A binder for this site on HPr, a phosphocarrier protein from Mycoplasmatota, has to cover exposed hydrophobic side chains while satisfying the polar groups around them. Methionine, isoleucine and leucine lie on a helical surface, with arginines, a histidine and the hydrogen-bonding groups of loops and strands nearby.

Target sequence: MKDLTVTIIDPIGLHARPASFVASEASKYKSEILLTHNKIGRSGNLKSIMNILTLGIKKNDSITIKFNGEDESEALEGVKKSLIDNNIIEG

Starting antibody Fv: VH: QVQLVQSGAEVKKPGASVKVSCKASGYTSTDYLMHWVRQAPGQGLEWMGRIFVDIGMTKYAPRLQDRVTMTRDTSTSTVYMELSSLRSEDTAVYYCARLLFREDDYWGQGTTVTVSS VL: DVVMTQSPLSLPVTLGQPASISCKSSQSLDSPLEPAFVNWFQQRPGQSPRRLIYEISYRDSGVPDRFSGSGSGTDFTLKISRVEAEDVGVYYCMQFNEDSSTFGQGTRLEIK

A model of the two together, with the target as the first chain:
Amino acid sequence: MKDLTVTIIDPIGLHARPASFVASEASKYKSEILLTHNKIGRSGNLKSIMNILTLGIKKNDSITIKFNGEDESEALEGVKKSLIDNNIIEG
Amino acid sequence: QVQLVQSGAEVKKPGASVKVSCKASGYTSTDYLMHWVRQAPGQGLEWMGRIFVDIGMTKYAPRLQDRVTMTRDTSTSTVYMELSSLRSEDTAVYYCARLLFREDDYWGQGTTVTVSS
Amino acid sequence: DVVMTQSPLSLPVTLGQPASISCKSSQSLDSPLEPAFVNWFQQRPGQSPRRLIYEISYRDSGVPDRFSGSGSGTDFTLKISRVEAEDVGVYYCMQFNEDSSTFGQGTRLEIK
């Protein structure tokens, strides 16, 4: 299992548009990919736009993403790149 | 303040199609989720589907997915719901609704569609 | 598809008395998604619906605190601590998941 902890810089947070890009990227991998909103302790499936949106992640919130599966290293790198490319986190 | 204004009432024959519009005002962002919900006379609410307006991504109720299409025009802040192959059982009031998590909901005034021979 | 079953379907209540509406899902809403996504709506006569409760127990803005929601698993409840004349209408529960949303059949609340 691998994890990634980051802080959200998007002014609106992890809203519908950036959530759709990240969920699409996450869906390319076989690994389970779990997103946790660290302040409130809620988690959701990063492959699901609806799960992401229910977490209410805002600018400056800390999140942790956990990757568990045979392609977990590729999944981490792909998801991290997607987050950076979409200006959700700093590169 | 956000308002959702729908197109006017329609009378259709079986086999025809109907396209209902829902125009948002008082909110200029396209980053929202629009639901369509209908209500047959004397019946409860039925969810028809939803569209992420900004990206155009849709999900439809399984019972309707062969006949329903939801689209948007971001330049006019308008969402459309089209239902084809109309039947008498499609007679209903059709609502658009902006239903976001942890934010106030907004509903259109409803559009009556009557399907009769 | 998740089926939401409401009871009772008709609820006559004396003004000022409590009311309780039950909604049961055909499958647990706890798994595999962490929070249950159950909302409650009110539809007054001749009006569009409005949401009262989101995510089981959170009241929307402007909803009086006499309305409360609770539940988990398959069993969810909307309570009104003291019914007022303005509460007349039909109440719906709704669940949603990644693929779809489902309403209960509705509970008509009337003052007797």
């Amino acid at each position: 299992m691998k994890d990634l902890t980051v802080t959200i810089i998007d002014p609106i947070g992890l809203h519908a548009r950036p959530a759709s890009f990240v969920a699409s990227e996450a869906s390319k991998y076989k690994s389970e990919i779990l997103l946790t909103h660290n302040k409130i302790g809620r988690s959701g499936n990063l492959k699901s736009i609806m799960n992401i949106l229910t977490l209410g992640i805002k600018k400056n919130d800390s999140i942790t993403i956990k990757f568990n599966g045979e392609d977990e290293s590729e999944a981490l790198e792909g998801v991290k790149k997607s987050l950076i490319d979409n200006n959700i986190i700093e590169g | 303040q956000v308002q959702l204004v729908q197109s006017g009432a329609e009378v259709k024959k079986p086999g025809a199609s109907v396209k209902v519009s829902c125009k948002a005002s008082g909110y200029t962002s396209t980053d929202y989720l629009m639901h369509w919900v209908r209500q047959a006379p004397g019946q409860g609410l039925e969810w028809m589907g939803r569209i992420f307006v900004d990206i155009g991504m849709t999900k439809y109720a399984p019972r309707l997915q062969d006949r329903v299409t939801m689209t948007r025009d971001t330049s006019t802040s308008t969402v459309y719901m089209e239902l084809s192959s109309l039947r008498s059982e499609d007679t209903a009031v059709y609502y658009c609704a902006r239903l976001l998590f942890r934010e106030d909901d907004y509903w259109g005034q409803g559009t009556t569609v009557t399907v009769s021979s | 598809d998740v089926v939401m079953t409401q009871s009772p379907l008709s609820l006559p209540v004396t003004l000022g008395q409590p009311a309780s509406i039950s909604c049961k899902s055909s499958q647990s809403l706890d798994s595999p998604l962490e929070p249950a996504f159950v909302n409650w709506f009110q539809q007054r006569p001749g009006q569009s619906p409005r949401r009262l409760i989101y995510e089981i127990s959170y009241r929307d803005s402007g909803v009086p605190d006499r309305f409360s929601g609770s539940g988990s698993g398959t069993d969810f409840t909307l309570k009104i601590s003291r019914v007022e004349a303005e509460d007349v209408g039909v109440y719906y529960c709704m669940q949603f998941n990644e693929d779809s949303s489902t309403f209960g059949q509705g509970t008509r609340l009337e003052i007797k």

Every verdict on binding here, like every structure, comes from computation rather than experiment. The prefixes H: and L: mark the antibody's heavy and light chains, each numbered sequentially; target residues have no prefix.

## Design 1: light-chain loops

L:F37Y/L:F96M/L:E98I is strongly disfavored by the calculation relative to the start. Originally, L:F37 rests against T54, L:F96 meets M50, and L:E98 hydrogen-bonds to S48 and the M50 backbone. The variant cannot be placed reliably, so which mutation matters is unclear.

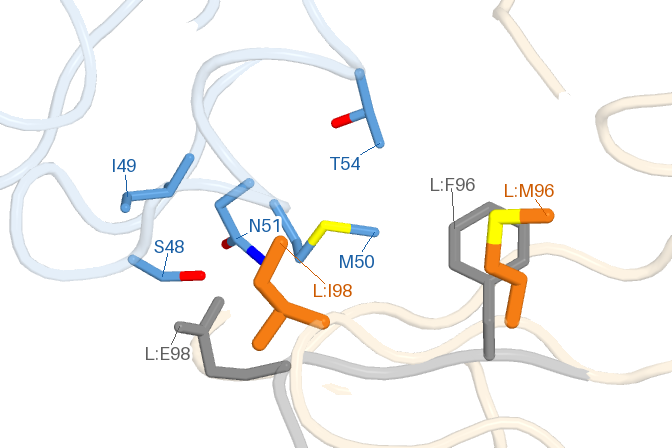
L:E98I/L:F96M overlaid on the earlier pose near S48, I49 and M50, with old side chains gray, new ones orange and target residues blue. Only one of the repeated predictions is pictured each time, with dashes for its possible hydrogen bonds; a bond that most other predictions lack is treated as absent in the text.

## Design 2: acid lengths

The calculation favors H:D54E/L:E98D, which becomes the best design so far. In CDR-H2, the longer acid trades an R17 salt bridge for hydrogen bonds to H15 and, through its own backbone, R17; H:D31 loses its H15 bond. In CDR-L3, the shorter acid keeps its bonds and adds one to the I49 backbone. Carboxylates suit exposed amides at the start of a helix, although either mutation could supply the gain.

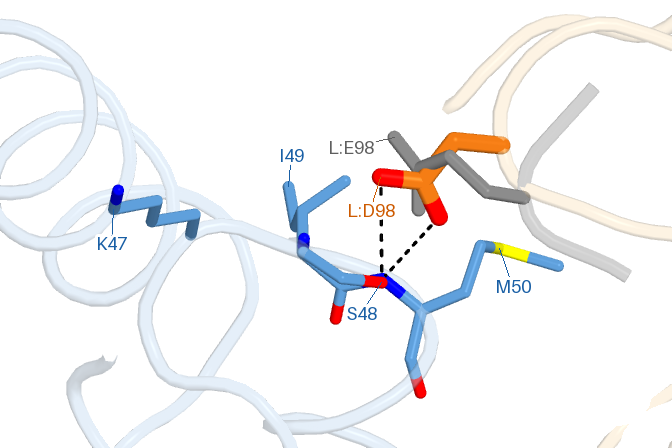
L:E98D beside S48, I49 and M50.

## Design 3: CDR-H1 and CDR-H2

H:D31Y/H:M57L makes no appreciable difference and is not kept. The tyrosine adds contact with I12, while the leucine gives up the methionine's contact with I49 and H:E54 loses its backbone bond to R17. Gains and losses may cancel.

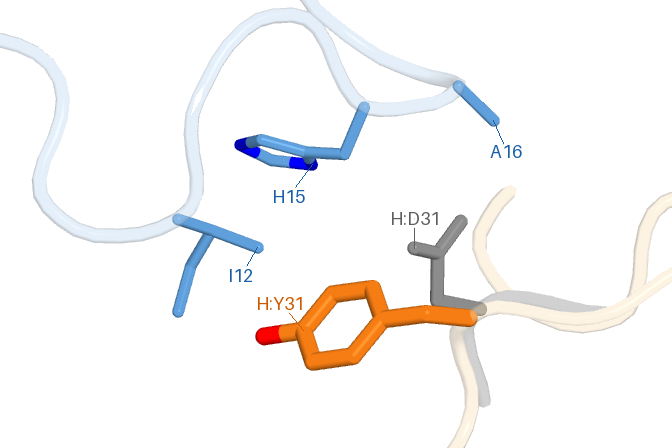
H:D31Y with I12, H15 and A16.

## Design 4: a larger CDR-H3 ring

H:I55M/H:F101W/L:E34H is disfavored. H:F101 spans M50, L53 and T54, whereas tryptophan misses L53, suggesting a poorer fit to the helix. In CDR-L1, histidine bonds to N51 but leaves N45. H:M55 touches R17 as isoleucine does.

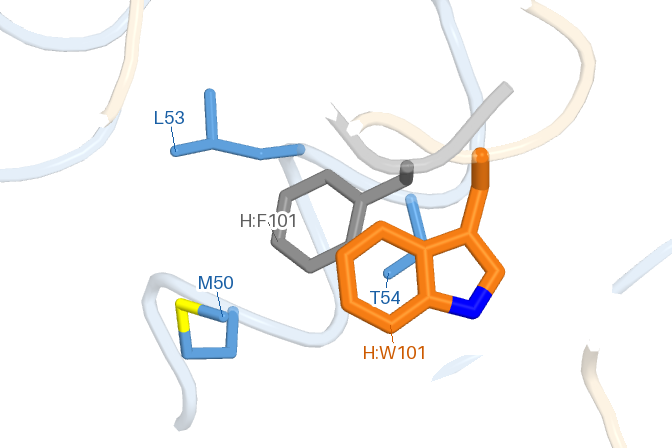
H:F101W against M50, L53 and T54.

## Design 5: serine in CDR-L3

The calculation heavily disfavors H:I55M/L:D98S. No dependable pose emerges. Serine probably cannot reproduce the aspartate's bonds to S48 and the adjoining backbone, but the methionine introduced beside R17 may also contribute.

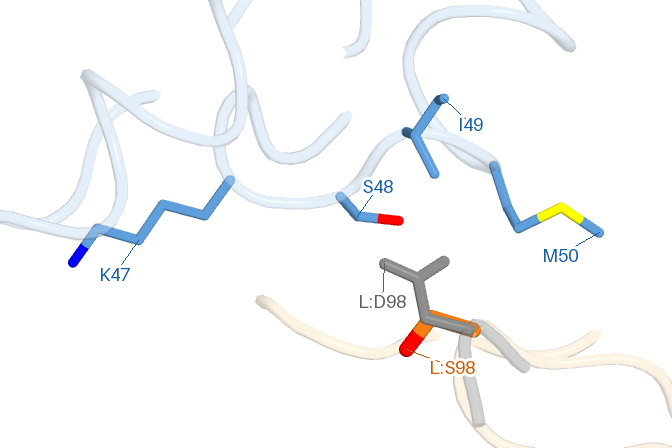
L:D98S overlaid on the earlier pose near S48, I49 and M50.

## Design 6: neutral side chains

H:E54Q/L:F37T/L:E55W is disfavored against design 2. Glutamine retains R17 but loses H15 and A16, and threonine gives up the phenylalanine's contacts with N51 and T54. In CDR-L2, tryptophan spreads across I40, R42, T54 and L55 at the expense of the R42 salt bridge. That broader coverage apparently cannot repay the combined losses.

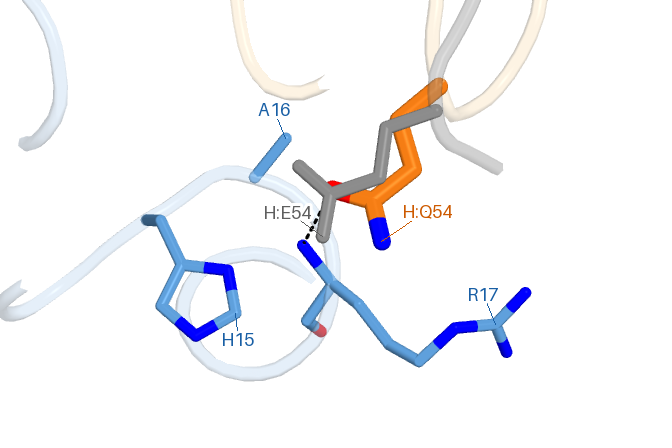
H:E54Q beside H15, A16 and R17.

## Design 7: around the helix

H:L33D/H:R102S/L:F37Y is sharply disfavored, and its placement is uncertain. Judging from the earlier contacts, it puts a charge where leucine meets M50, removes the arginine that bonds to the T54 backbone, and adds a hydroxyl near N51 and T54. Any of these could be costly.

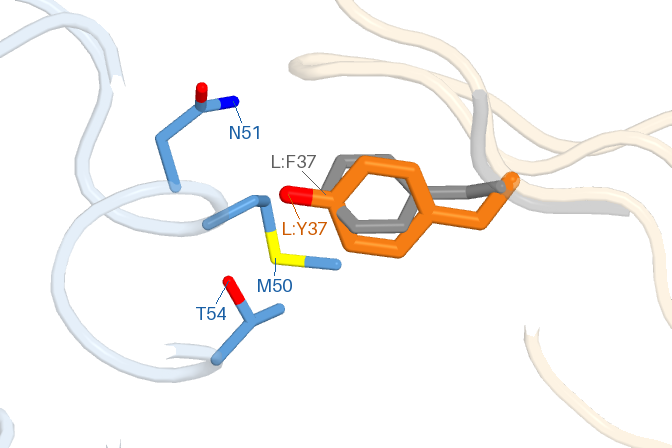
L:F37Y superimposed on the earlier pose near M50, N51 and T54.

## Design 8: paired tyrosines

By a wide margin, the calculation disfavors H:R50Y/L:D98Y. H:R50 only grazes M50, while L:D98 is closely bonded to the start of the helix. A bulky ring plausibly disrupts those bonds, though there is no trustworthy pose to confirm it.

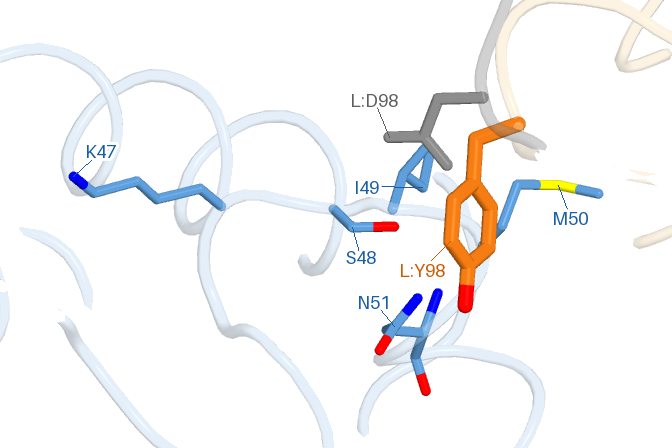
L:D98Y overlaid on the earlier pose beside S48, I49 and M50.

## Design 9: facing the arginines

H:E54D/H:R102Y is disfavored. Aspartate recovers the R17 salt bridge but no longer reaches H15 or A16. Tyrosine touches G56 and removes a positive charge near R42, yet forfeits the T54 backbone bond. The lost interactions seem to outweigh any relief from repulsion.

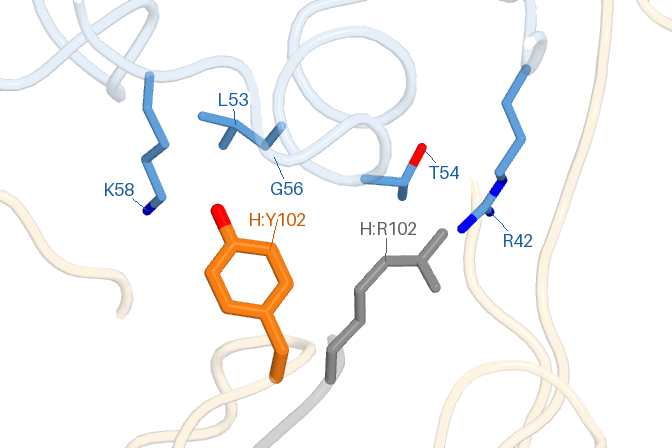
H:R102Y with R42, T54 and G56.

## Design 10: replacing leucines

H:L100W/L:L33I is favored, and both mutations carry forward. Tryptophan reaches L53 from a CDR-H3 position that had no stable contact, plausibly burying more hydrophobic surface. L:I33 preserves the contact with L34 and the backbone-to-backbone bond with N45, though it misses E32 in this model. H:R102 also settles against T54.

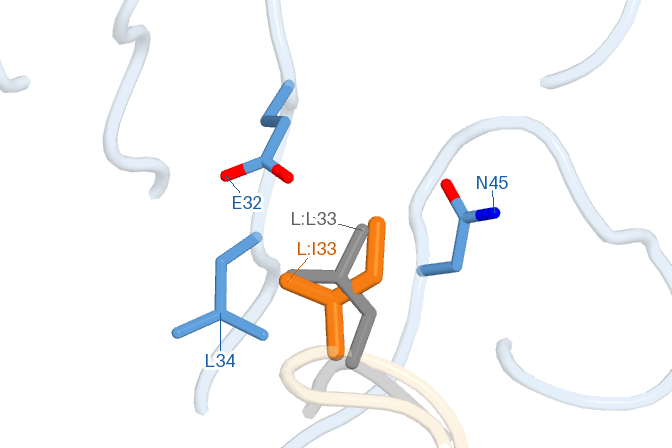
L:L33I alongside E32, L34 and N45.

## Design 11: CDR-H3 and CDR-L1 charges

Compared with design 10, H:R102L/L:E34N is strongly disfavored. Leucine merely brushes T54, where arginine bonds to both side chain and backbone. Asparagine loses the glutamate's hold on N45 and N51. Again, removing the like charge near R42 comes with a loss of polar contacts.

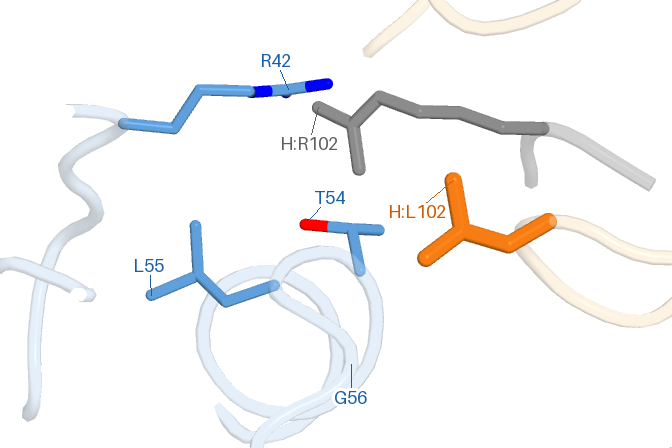
H:R102L near R42, T54 and G56.

## Design 12: the first CDRs

The calculation favors H:S29F/L:E34S/L:F37L, making it the best design so far. Serine keeps the N45 hydrogen bond and leucine keeps the T54 contact, while both withdraw from N51. Neither H:S29 nor H:F29 steadily engages the target. Smaller light-chain residues may fit more easily, but the contacts offer no clear explanation.

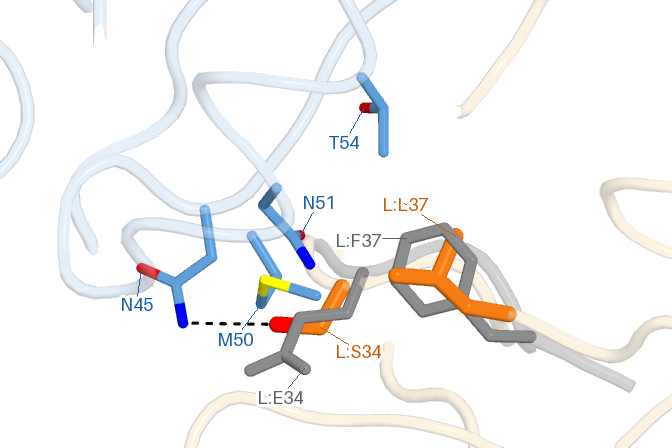
L:F37L/L:E34S with N45, N51 and T54.

## Design 13: exchanging rings and acids

H:D31Y/L:F96E is favored and is retained. Tyrosine lies against I12, which aspartate hardly reaches. Glutamate contacts M50 as phenylalanine does, so any benefit from its charge is unexplained. H:D31Y also appears in the neutral design 3, with a different partner and background, and cannot take the credit alone.

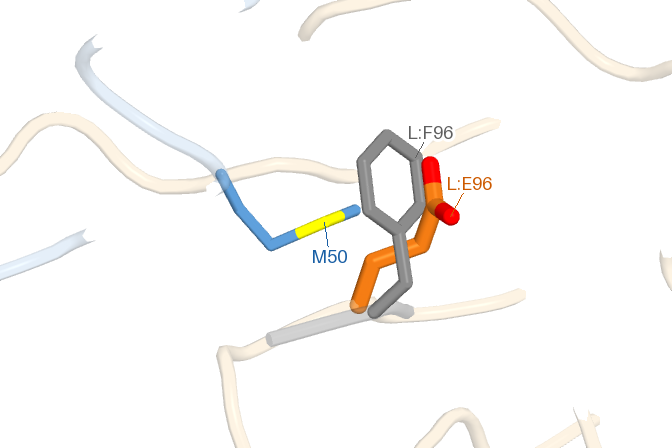
L:F96E beside M50.

## Design 14: proline and reversions

Against design 13, H:F101P/L:I33L/L:D98E is disfavored. Proline keeps T54 but loses the ring's contacts with M50 and L53. The longer acid still bonds to S48 and the I49 backbone but misses M50. L:L33 makes the same contacts as isoleucine, so the changes along the helix are the likelier causes.

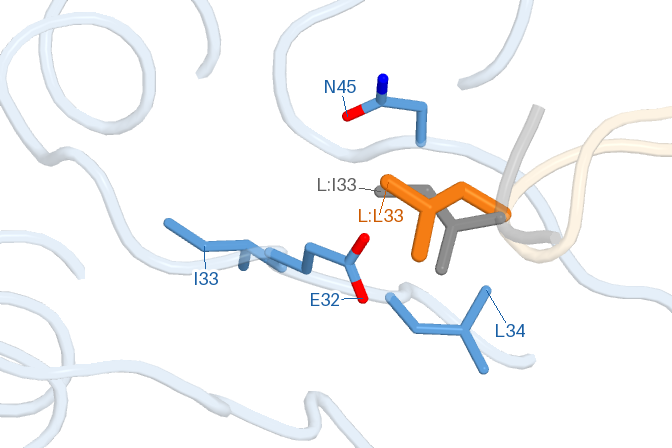
L:I33L alongside E32, L34 and N45.

## Design 15: nonpolar residues near H15

The calculation disfavors H:Y31M/H:E54I. Methionine retains I12 and adds H15. Isoleucine still meets R17 and bonds to it through its own backbone, but it cannot replace the glutamate's salt bridge or its bonds to H15 and the A16 and R17 backbone. The missing carboxylate is the probable cost.

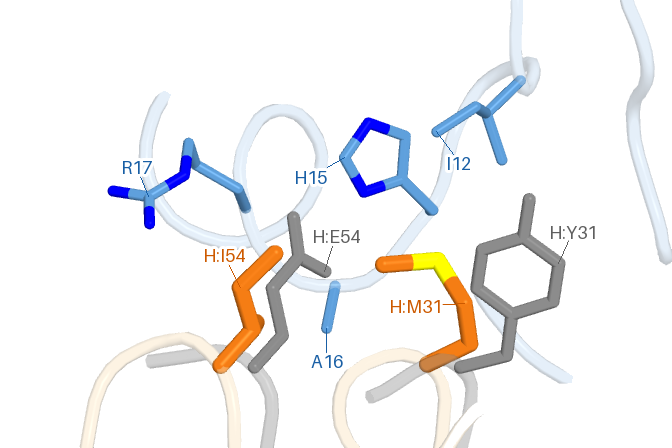
H:E54I/H:Y31M with I12, H15, A16 and R17.

## Design 16: threonines in CDR-L1

L:P35T/L:L37T is heavily disfavored. L:T35 engages S48 and N51, where proline only skims the target, but L:T37 loses T54. The neighboring L:I33 and L:S34 both lose their N45 bonds, suggesting that proline may help hold the loop against the strand.

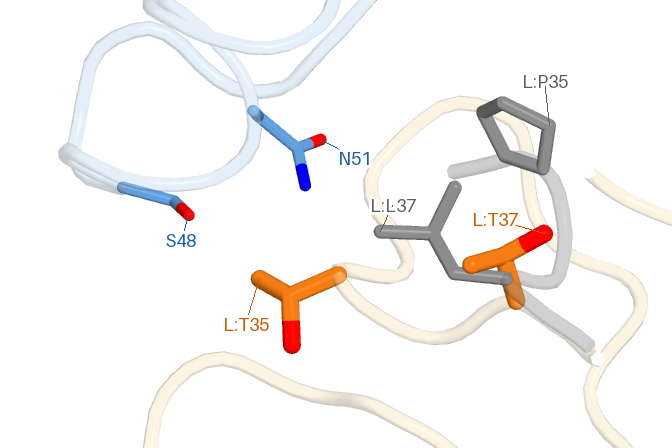
L:P35T/L:L37T near S48 and N51, with the old binder overlaid on the new pose.

## Design 17: light-chain acids

The calculation strongly disfavors L:E55W/L:D98T. Tryptophan stays against R42 and T54 but cannot form the salt bridge, and threonine maintains none of the aspartate's contacts. H:F101 and L:E96 also lose M50, so these acids may help position the surrounding interface.

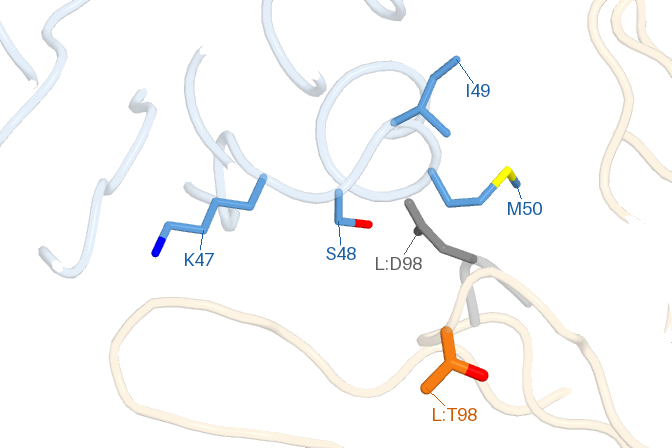
L:D98T near S48, I49 and M50.

## Design 18: replacing hydroxyls

H:Y31F/L:S34R is disfavored by a large margin. Phenylalanine preserves the I12 contact, whereas arginine loses the serine's N45 bond and only grazes N45 and N51. L:Y58 also stops resting against R42. The long cation looks the likelier cause, though it is not tested alone.

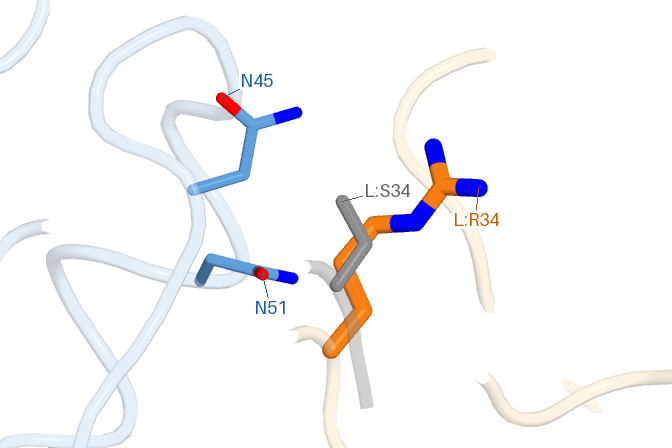
L:S34R beside N45 and N51.

## The resulting interface

Design 13 is the overall best, and its predicted binding is strongly favored over the start. It carries H:S29F/H:D31Y/H:D54E/H:L100W and L:L33I/L:E34S/L:F37L/L:F96E/L:E98D.

Final sequence: VH: QVQLVQSGAEVKKPGASVKVSCKASGYTFTYYLMHWVRQAPGQGLEWMGRIFVEIGMTKYAPRLQDRVTMTRDTSTSTVYMELSSLRSEDTAVYYCARLWFREDDYWGQGTTVTVSS VL: DVVMTQSPLSLPVTLGQPASISCKSSQSLDSPISPALVNWFQQRPGQSPRRLIYEISYRDSGVPDRFSGSGSGTDFTLKISRVEAEDVGVYYCMQENDDSSTFGQGTRLEIK

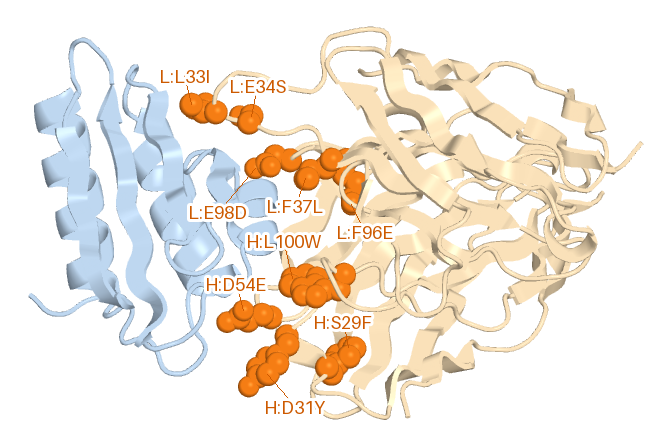
The whole final complex, with the target pale blue, the binder pale orange and side chains that differ from the start as orange spheres.

The predictions favor an aromatic center bordered by well-placed acids, although every design changes several residues and individual preferences remain inferences. H:F52, H:W100 and H:F101 together cover I49, M50, L53 and T54, with L:L37 also against T54 and H:Y31 against I12. Acid length appears to matter: a short L:D98 for S48 and the I49 and M50 backbone, and a longer H:E54 for H15, A16 and R17. L:E55 pairs with R42, while H:R102 bonds to the T54 backbone despite the nearby like charge. Along the strands, the favored arrangement has an aliphatic L:I33 making a backbone bond to N45 and a small, polar L:S34 bonding to the same residue.

The calculation disfavors designs that strip the charge from those acids, replace H:R102, swap H:F101 for tryptophan or proline, or pull CDR-L1 away from N45. Added hydrophobic contact is predicted to serve best where it leaves these polar anchors intact.